The starting design was a helical minibinder of 68 residues, directed at a sensory box sensor histidine kinase/response regulator from Sagittula. The target sequence may represent only one domain of that protein.

Target: MPDKRVLIVDDNADLARLMAEICRVLGHDALVAQDLNSGLEALTAGPRVALTLVDVSLPGGRNGFDFVDQARAIQPDLVYALMSGLGSSAERPAHHEDTTVLQKPIPMDQLKAILGGLKKAP

Starting design: SESEEDEEALEKLWEIFQEMGDMSPEEFEKKVMEILEEYGKDSPVVKRLVKIIIQIFRRQRRRRRRRQ

Here is the predicted structure of the unmutated complex.
């Protein structure tokens, strides 16, 4: 299970805690970060992260697309998904037109599908 | 198995989470207490999830009152 760890980046601490606990019930260790910089620190300081779930809206005028761009520079094979109350309608940069943006709250079957894909990774 | 019961409770709690914005406090309490009674006796995970969901419900109600 350690190579299937999830990082959740969301400034809503209660939601992030709930999502982390859900991941753990589904068999995945989970870390929480509340802003872009602490999220990047979690990627470098701890055990390898297999999936990042990151809110499009982050503190300080930052956004989840900026986080993913920087996170992929640290870990190019990182699997990620954005989360937004607007879902796929979230405004996004052109280079992220094909990036997955899940609707918050994330449907359980979508979360299970994403986590299940980690177990099947070659 | 134990993980199957935890997953069943999780799905019911997730449904409550999605709908709790439309629930009265009385409806919310009834639903979470039913889950605790059915699943919580032998599951620290279920107890922990219920605690988190109660905290979120309370925060959401405070946000609505401030925006009014």
């Amino acid at each position: 299970m350690p190579d299937k760890r999830v990082l959740i980046v969301d400034d809503n601490a209660d939601l992030a805690r709930l999502m982390a606990e859900i991941c753990r019930v589904l068999g995945h260790d989970a870390l929480v970060a509340q802003d872009l910089n602490s999220g990047l620190e979690a990627l470098t300081a701890g055990p390898r992260v297999a999936l990042t779930l990151v809110d499009v809206s982050l503190p300080g005028g930052r956004n989840g697309f900026d986080f993913v761009d920087q996170a992929r520079a640290i870990q190019p094979d990182l699997v990620y998904a954005l989360m937004s109350g607007l879902g796929s309608s979230a405004e996004r940069p052109a280079h992220h037109e094909d990036t997955t943006v899940l609707q918050k709250p994330i449907p359980m079957d979508q979360l299970k599908a994403i986590l299940g894909g980690l177990k099947k990774a070659p | 198995s134990e993980s199957e019961e935890d997953e069943e409770a999780l799905e019911k709690l997730w449904e409550i989470f999605q709908e709790m914005g439309d629930m009265s406090p009385e409806e919310f309490e009834k639903k979470v207490m039913e889950i605790l009674e059915e699943y919580g006796k032998d599951s620290p995970v279920v107890k922990r999830l219920v605690k988190i969901i109660i905290q979120i419900f309370r925060r959401q109600r405070r946000r609505r009152r401030r925006r009014q």

The binder lay against the target through its first and third helices. On the first, Leu10, Trp14 and Phe17 covered a hydrophobic patch that included the target's Leu15, Leu18, Ile22, Val25 and Met108, along with a loop bearing Pro105 and Ile106. On the third, Ile52, Ile53 and Ile56 gathered around target Leu18, while Arg48 and Arg59 formed salt bridges with target Glu21 and Asp14, respectively. All structures and outcomes here came from a structure prediction model, and real binding may differ.

Throughout, mutated residues belong to the binder, and the residues they touch belong to the target.

## Variant 1: positions 14, 49 and 57

The first variant combined Trp14→Tyr, Leu49→Ile and Phe57→Asn. Trp14 had lain among target Leu18, Ile22, Pro105, Ile106 and Met108, hydrogen bonding to the Ile106 backbone. Leu49 had only grazed the target, and Phe57 had made no lasting contact.

The binder bearing these mutations was predicted to stick better than the starting design, and became the running best. Tyr14 kept the hydrogen bond and the packing on Ile22, Ile106 and Met108, Ile49 settled against Glu21, and Asn57 stayed clear. Tyrosine may have done the same job with a smaller ring, though its share of the gain was unknown.

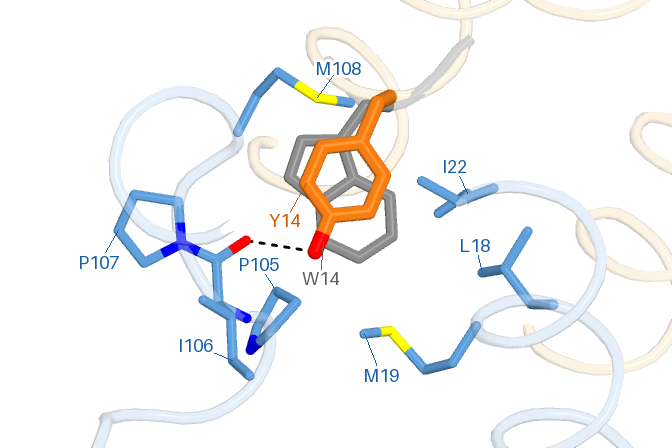
Trp14→Tyr near target Leu18, Ile22, Ile106 and Met108, with the old side chain gray, the new one orange and the target's residues blue. Throughout, dashed lines are the polar contacts of just the one model drawn; the description keeps to bonds found in a majority of the models.

## Variant 2: positions 17, 49, 52 and 55

Next came Phe17→Ile, Ile49→Tyr, Ile52→Arg and Gln55→Tyr. Phe17 had touched target Leu15, Leu18 and Pro105; Ile49, Glu21; and Ile52, Asp14, Arg17 and Leu18. Gln55 had hydrogen bonded to Arg17.

With these mutations, predicted affinity fell sharply. The binder shifted, Ile17 reached only Leu18, and Arg52 and Tyr55 largely left the target. Tyr49 gained a hydrogen bond to the Leu18 backbone, which apparently could not offset the lost packing.

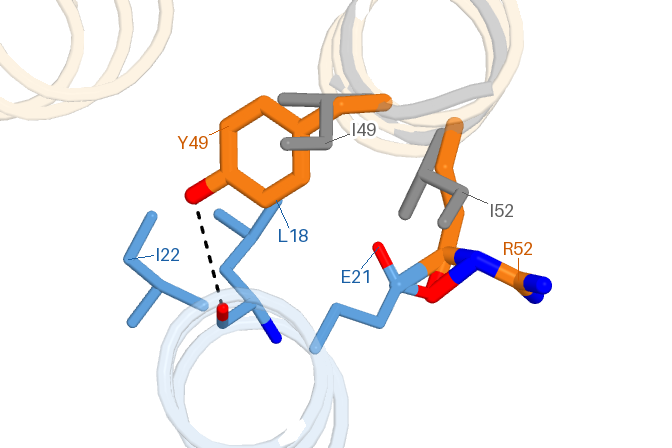
Ile52→Arg and Ile49→Tyr near target Leu18, Glu21 and Ile22, with the old binder laid onto the new pose.

## Variant 3: positions 17, 18, 48 and 56

This variant carried Phe17→Leu, Gln18→Phe, Arg48→Trp and Ile56→Val. Phe17 and Gln18 had shared target Pro105, Arg48 had paired with Glu21, and Ile56 had rested on Asp14, Leu15 and Leu18.

The prediction suggested far poorer binding, and the binder could not be placed reliably. Losing a salt bridge while shortening hydrophobic side chains was a plausible cause.

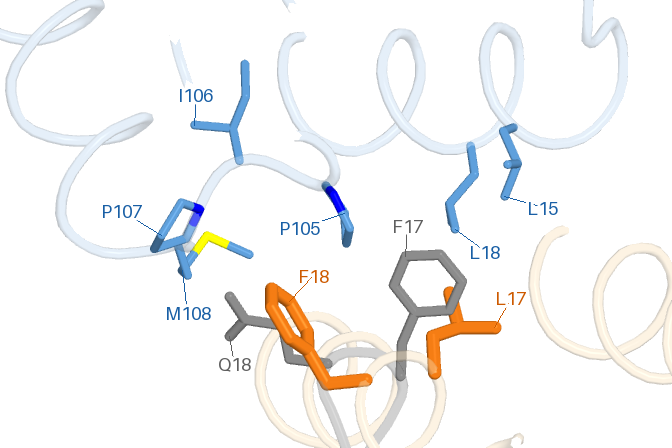
Gln18→Phe and Phe17→Leu near target Leu15, Leu18 and Pro105.

## Variant 4: positions 7, 10, 11 and 18

Glu7→Thr, Leu10→Ala, Glu11→Ala and Gln18→Val altered the first helix. Both glutamates had formed salt bridges with target Lys112, Glu7 also touching Leu26. Leu10 had packed against Ile22, Val25, Leu26 and Met108, and Gln18 against Pro105.

Carrying these, the binder was expected to bind better, and it became the running best. Thr7 and Ala10 met Val25, Ala11 brushed Met108, Val18 covered Pro105 and Pro107, and the binder's Tyr14 now reached Leu18. Smaller side chains may have let the helix seat more snugly, and the Lys112 salt bridges appeared dispensable.

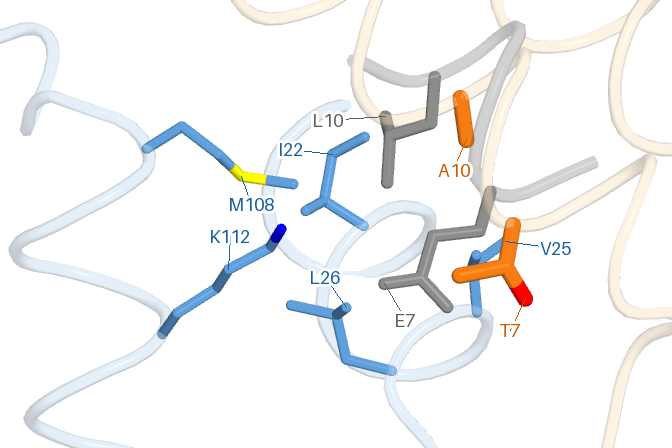
Leu10→Ala and Glu7→Thr near target Ile22, Val25, Leu26 and Lys112.

## Variant 5: positions 48, 49, 55 and 59

The third helix received Arg48→Val, Ile49→Ala, Gln55→Ile and Arg59→Asn. The arginines had paired with target Glu21 and Asp14, respectively, Ile49 had packed on Glu21, and Gln55 had skimmed Asp14 and Arg17.

This binder was predicted to stick far less well than the running best. Val48 still touched Glu21, but the other new residues scarcely reached the target. Removing both salt bridges probably mattered, since neutral side chains could not balance these acidic residues.

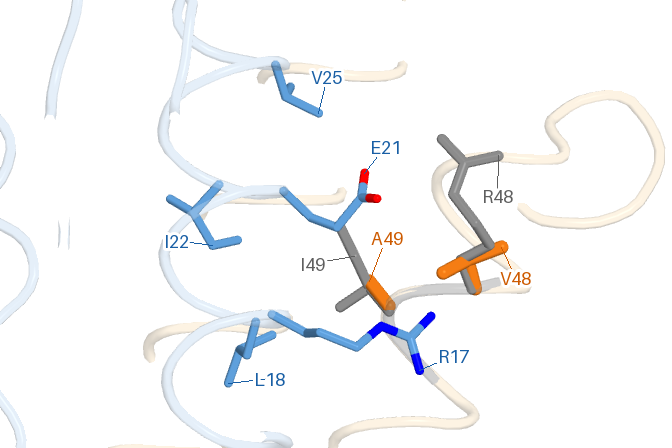
Ile49→Ala and Arg48→Val near target Leu18, Glu21 and Ile22.

## Variant 6: positions 10, 17 and 18

The mutations were Ala10→Leu, Phe17→Leu and Val18→Tyr. Ala10 had touched target Val25; Phe17, Leu15, Leu18 and Pro105; and Val18, Pro105 and Pro107.

Computed affinity dropped steeply. Leu10 added Ile22 and Tyr18 spread over Leu15, Lys104 and Pro105, but Leu17 kept only Leu15. The binder's Tyr14 lost Met108 and its hydrogen bond, suggesting that added bulk had displaced the helix.

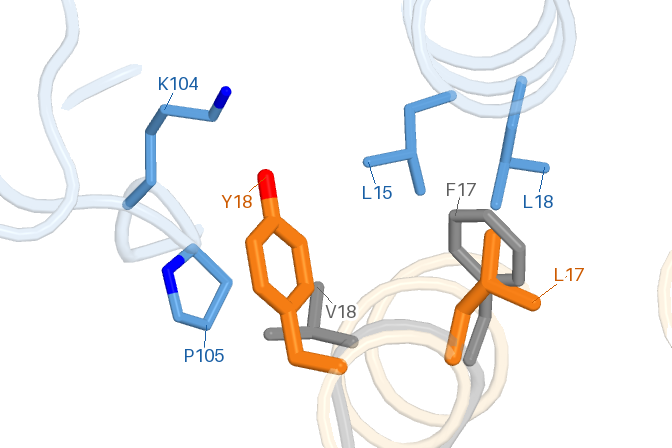
Val18→Tyr and Phe17→Leu near target Leu15, Leu18, Lys104 and Pro105, with the old binder laid onto the new pose.

## Variant 7: positions 10, 18 and 48

Ala10→Lys, Val18→Tyr and Arg48→Lys replaced residues that had contacted target Val25, the loop prolines and Glu21, respectively.

The model pointed to much poorer binding and gave no dependable pose. Lys48 preserved the charge, so suspicion fell more on the charged lysine facing hydrophobic Val25 and the large ring at position 18.

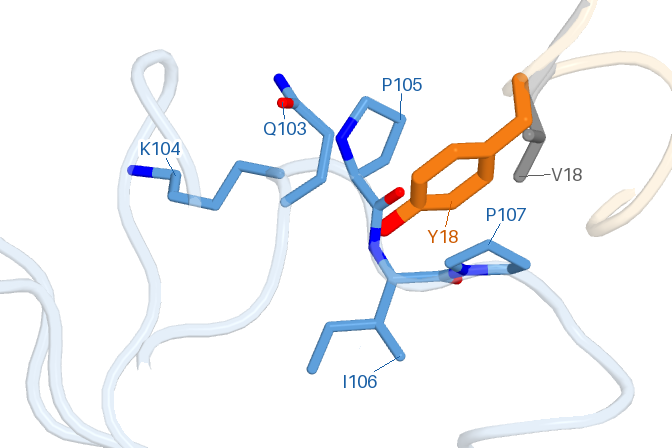
Val18→Tyr near target Lys104, Pro105 and Pro107, with the variant laid onto the earlier design's pose.

## Variant 8: positions 14, 17, 52 and 55

Here Tyr14→Trp and Phe17→Trp accompanied Ile52→Gly and Gln55→Met. Tyr14, Phe17 and Ile52 had all packed around target Leu18, whereas Gln55 had lain at the margin.

The resulting binder was expected to bind far worse than the running best. Trp14 retained the Ile106 hydrogen bond, but Trp17 lost Pro105, and neither Gly52 nor Met55 held the target. Glycine probably left a gap and may have destabilized the helix.

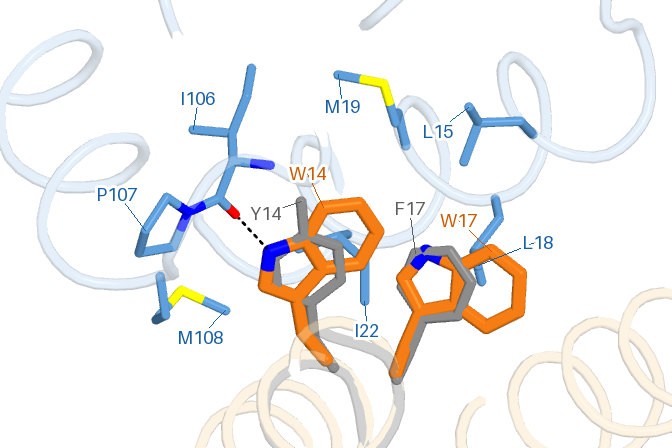
Tyr14→Trp and Phe17→Trp near target Leu15, Leu18, Ile22 and Ile106.

## Variant 9: positions 7, 33, 55 and 56

This variant introduced Thr7→Arg, Met33→Arg, Gln55→Arg and Ile56→Leu. Thr7 had touched target Val25, Gln55 had skimmed Asp14 and Arg17, and Ile56 had packed only on Asp14. Met33, on the second helix, had no steady partner.

The binder bearing them was predicted to stick better and became the running best. Arg7 hydrogen bonded to the Val25 backbone, and Arg55 formed a salt bridge with Asp14 despite the like charge of nearby target Arg17. Leu56 extended to Leu15 and Leu18, the binder's Arg59 gained a hydrogen bond to Asn12, and Arg33 remained outside the interface. Fuller packing and new polar bonds may both have contributed.

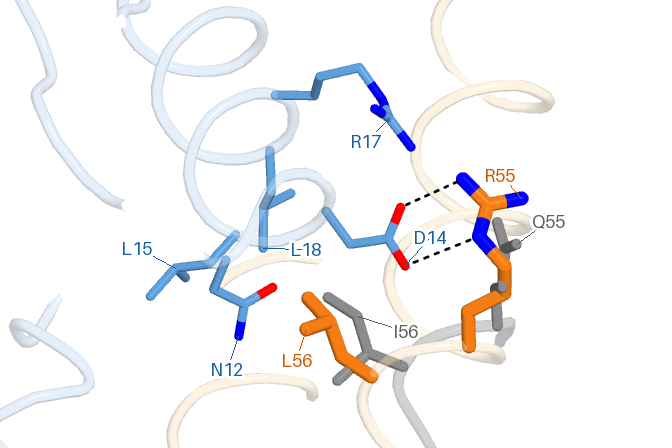
Ile56→Leu and Gln55→Arg near target Asn12, Asp14, Leu15, Arg17 and Leu18.

## Variant 10: positions 11, 14, 18 and 53

Ala11→Lys, Tyr14→Ser, Val18→Phe and Ile53→Glu followed. Ala11 had brushed target Met108, Tyr14 had spanned Leu18 to the Ile106 loop, Val18 had touched Pro105, and Ile53 had rested on Leu18.

Predicted affinity fell greatly, and no convincing pose emerged. Stripping away the ring at position 14 and placing a charge against Leu18 probably undermined the hydrophobic center.

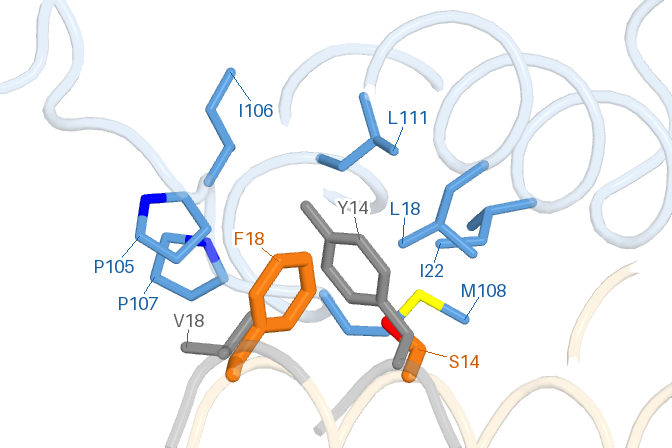
Tyr14→Ser and Val18→Phe near target Leu18, Ile22, Pro105 and Ile106.

## Variant 11: positions 11, 17, 52 and 55

The mutations were Ala11→Gly, Phe17→Tyr, Ile52→Leu and Arg55→Tyr. Ala11 had been peripheral, Phe17 and Ile52 had flanked target Leu18, and Arg55 had paired with Asp14.

The calculation suggested essentially unchanged binding, and the running best was retained. Gly11 stayed peripheral, while Tyr17 and Leu52 reproduced their predecessors' contacts, as similar side chains often do. Tyr55 still packed on Asp14, and relief from repulsion by target Arg17 may have offset the lost salt bridge.

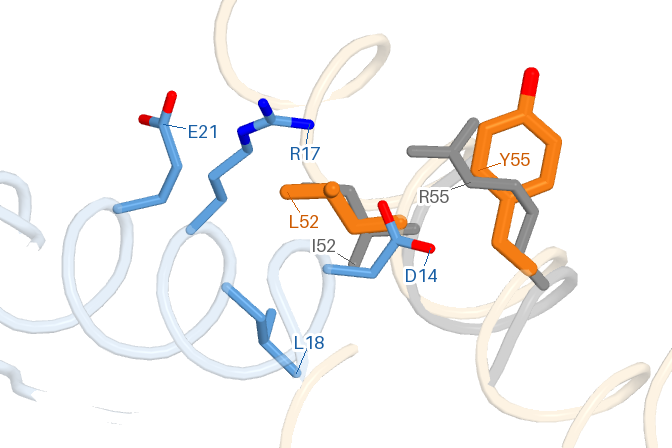
Ile52→Leu and Arg55→Tyr near target Asp14, Arg17 and Leu18.

## Variant 12: positions 6, 17, 49 and 56

Asp6→Glu, Phe17→Trp, Ile49→Leu and Leu56→Phe were tested together. Asp6 had grazed target Val25, Ile49 had touched Glu21, and Phe17 and Leu56 had both covered Leu15 and Leu18.

Carrying them, the binder was predicted to bind far worse. The first three positions kept their partners, but Phe56 and the binder's Tyr14 lost Leu18, and Arg59 lost Asn12. The larger rings may have held the binder away from the surface.

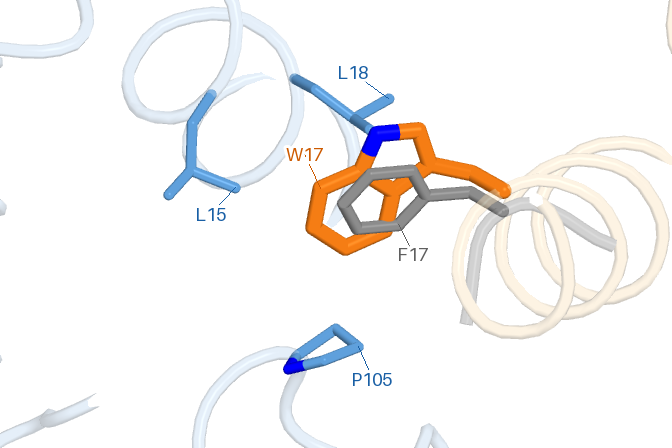
Phe17→Trp near target Leu15, Leu18 and Pro105.

## Variant 13: positions 7, 14 and 55

This variant combined Arg7→Ile, Tyr14→Leu and Arg55→Tyr. Arg7 and Tyr14 had hydrogen bonded to the target backbone at Val25 and Ile106, respectively, and Arg55 had paired with Asp14.

It was expected to stick far more weakly than the running best. Ile7 packed on Val25 and Leu26, Leu14 on Ile22, Pro107 and Met108, and Tyr55 on Asp14. Since Tyr55 had been tolerated in variant 11, the lost backbone hydrogen bonds were likelier causes.

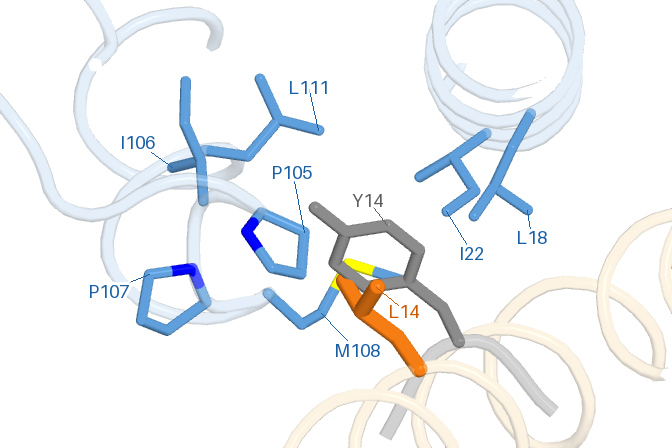
Tyr14→Leu near target Leu18, Ile22, Ile106 and Met108.

## Variant 14: positions 14, 17, 52 and 55

Tyr14→Ile was joined by Phe17→Tyr, Ile52→Met and Arg55→Tyr. The first three positions had surrounded target Leu18, with Tyr14 also reaching Ile106 and Met108, while Arg55 had engaged Asp14.

Modelled affinity declined sharply. Ile14 lost the loop and its hydrogen bond, Tyr17 kept only Pro105, and Met52 moved toward Glu21. Both new tyrosines had appeared in variant 11, which pointed toward Ile14 or Met52.

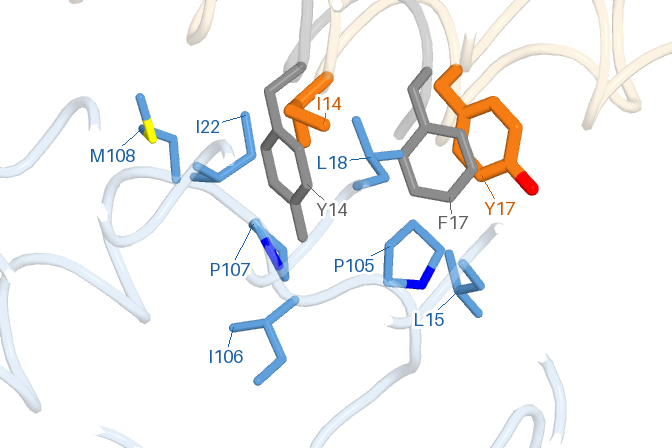
Tyr14→Ile and Phe17→Tyr near target Leu18, Ile22, Pro105 and Ile106.

## Variant 15: positions 7, 10, 52 and 56

The next set was Arg7→Met, Ala10→Ile, Ile52→Leu and Leu56→Ile. Arg7 and Ala10 had met target Val25, while Ile52 and Leu56 had both touched Asp14 and Leu18.

The prediction indicated much poorer binding. Met7 and Ile10 still touched Val25, but without the hydrogen bond. Leu52 lost Asp14, which was Ile56's only remaining partner. Weakened contacts on both helices probably added up.

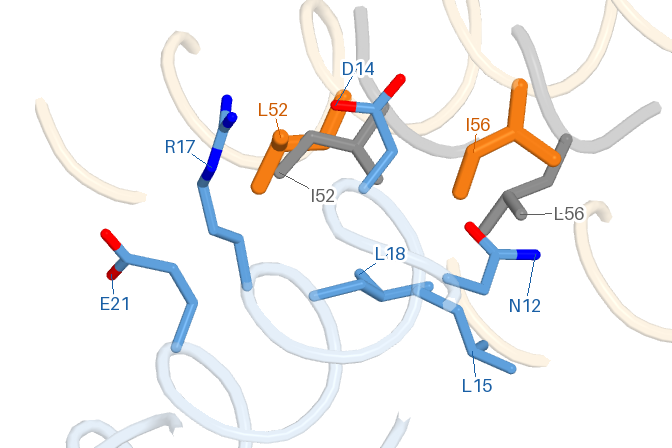
Ile52→Leu and Leu56→Ile near target Asp14, Leu15, Arg17 and Leu18.

## Variant 16: positions 10, 17 and 52

Ala10→Val, Phe17→Met and Ile52→Phe changed residues that had rested on target Val25, on Leu15, Leu18 and Pro105, and on Asp14, Arg17 and Leu18, respectively.

This binder was computed to bind far worse than the running best. All three positions kept their partners, and Val10 added Ile22. The binder's Tyr14 lost Leu18 while Ile49 gained it, so the contacts did not explain so large a decline.

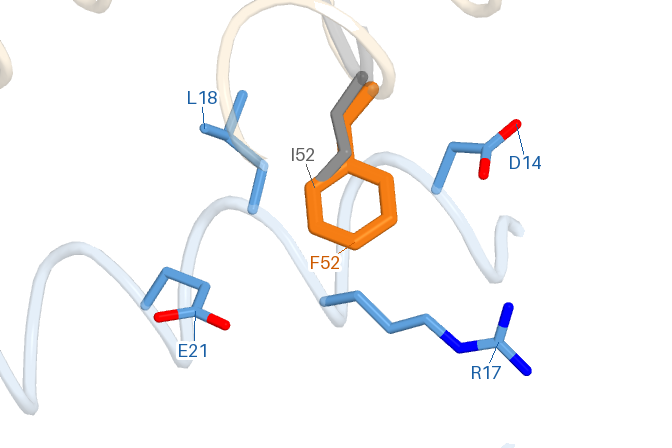
Ile52→Phe near target Asp14, Arg17, Leu18 and Glu21.

## Variant 17: positions 17, 18, 52 and 56

The mutations were Phe17→His, Val18→Ile, Ile52→Gln and Leu56→Tyr. Val18 had touched target Pro105, and the other three had packed on Leu18 and nearby residues.

The binder bearing them was predicted to stick far less well. Ile18 added Pro107, but His17 kept only Leu18, Gln52 lost Asp14, and Tyr56 traded Leu18 for Asn12, which the binder's Arg59 no longer bonded. These more polar side chains probably suited the hydrophobic patch poorly.

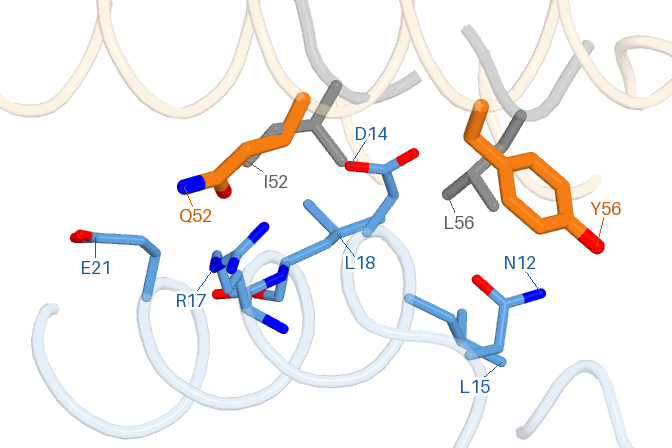
Ile52→Gln and Leu56→Tyr near target Asn12, Asp14, Arg17 and Leu18.

## Variant 18: positions 6, 14, 17 and 52

Asp6→Tyr, Tyr14→Phe, Phe17→His and Ile52→Ala were combined. Asp6 had grazed target Val25, and the others had enclosed Leu18, with Tyr14 also hydrogen bonding to Ile106.

Predicted affinity fell, though not drastically. Phe14 kept Leu18, Ile22 and Met108 but, lacking a hydroxyl, lost the hydrogen bond. His17 lost Leu15, Ala52 touched only Leu18, and Tyr6 remained marginal. Keeping a ring at position 14 may have limited the damage.

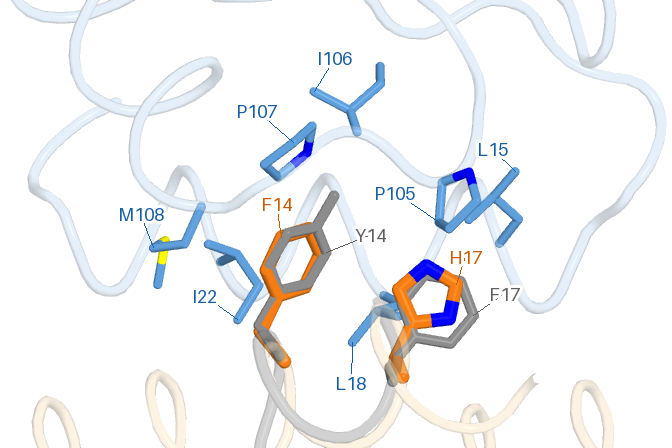
Tyr14→Phe and Phe17→His near target Leu15, Leu18, Pro105 and Ile106.

## Variant 19: positions 10, 17, 49 and 56

This variant carried Ala10→Met, Phe17→Leu, Ile49→Val and Leu56→Arg. Ala10 had touched target Val25, Ile49 had touched Glu21, and Phe17 and Leu56 had shared Leu15 and Leu18.

The model suggested far poorer binding and left the pose uncertain. A charge facing the target's leucines, extra bulk at position 10 and loss of the ring at 17 could each have contributed.

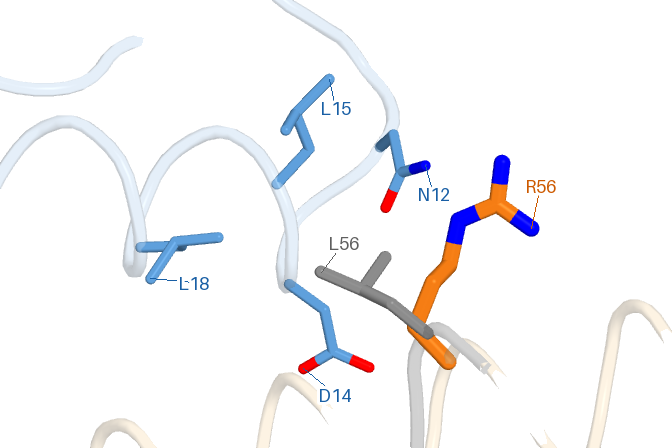
Leu56→Arg near target Asn12, Asp14, Leu15 and Leu18, with the variant laid onto the earlier design's pose.

## The final design and the target's preferences

The best design overall was variant 9, which accumulated the mutations of variants 1, 4 and 9, with arginine superseding threonine at position 7. It was predicted to bind far better than the start, through a confidently modelled interface.

Final design: SESEEDREAAAKLYEIFVEMGDMSPEEFEKKVREILEEYGKDSPVVKRIVKIIIRLNRRQRRRRRRRQ

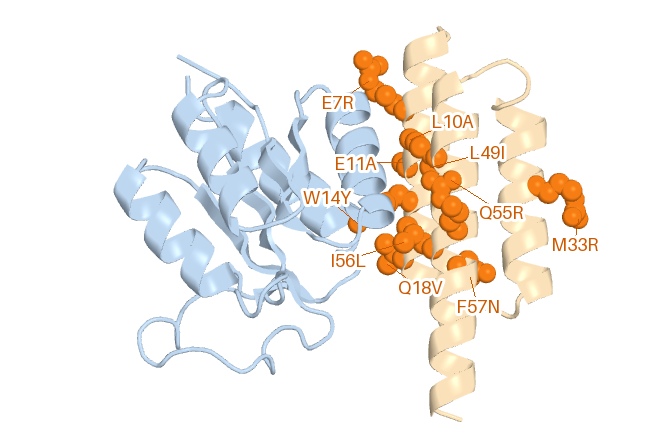
The whole final complex, with the target pale blue, the binder pale orange and the side chains that differ from the start as orange spheres.

Because mutations always came in groups, preferences at single positions remained inferences. The predictions favored a hydrophobic center around target Leu18, built from the binder's Tyr14, Phe17, Ile52, Ile53 and Leu56. Position 14 was best served by an aromatic ring able to hydrogen bond to the target's Ile106 backbone. Position 17 suited phenylalanine or, in one combination, tyrosine, and positions 52 and 56 suited medium-sized aliphatic side chains. Compact residues were favored at 10, 11 and 18, with Ile49 resting against target Glu21.

At the rim, the predictions favored Arg7 against the target's Val25 backbone, Arg48 against Glu21 and Arg59 against Asp14 and Asn12, whereas Arg55 appeared replaceable. They disfavored charged or strongly polar residues in the hydrophobic center, added bulk at position 10, large rings at 18, 52 or 56, and giving up the arginines at 48 and 59.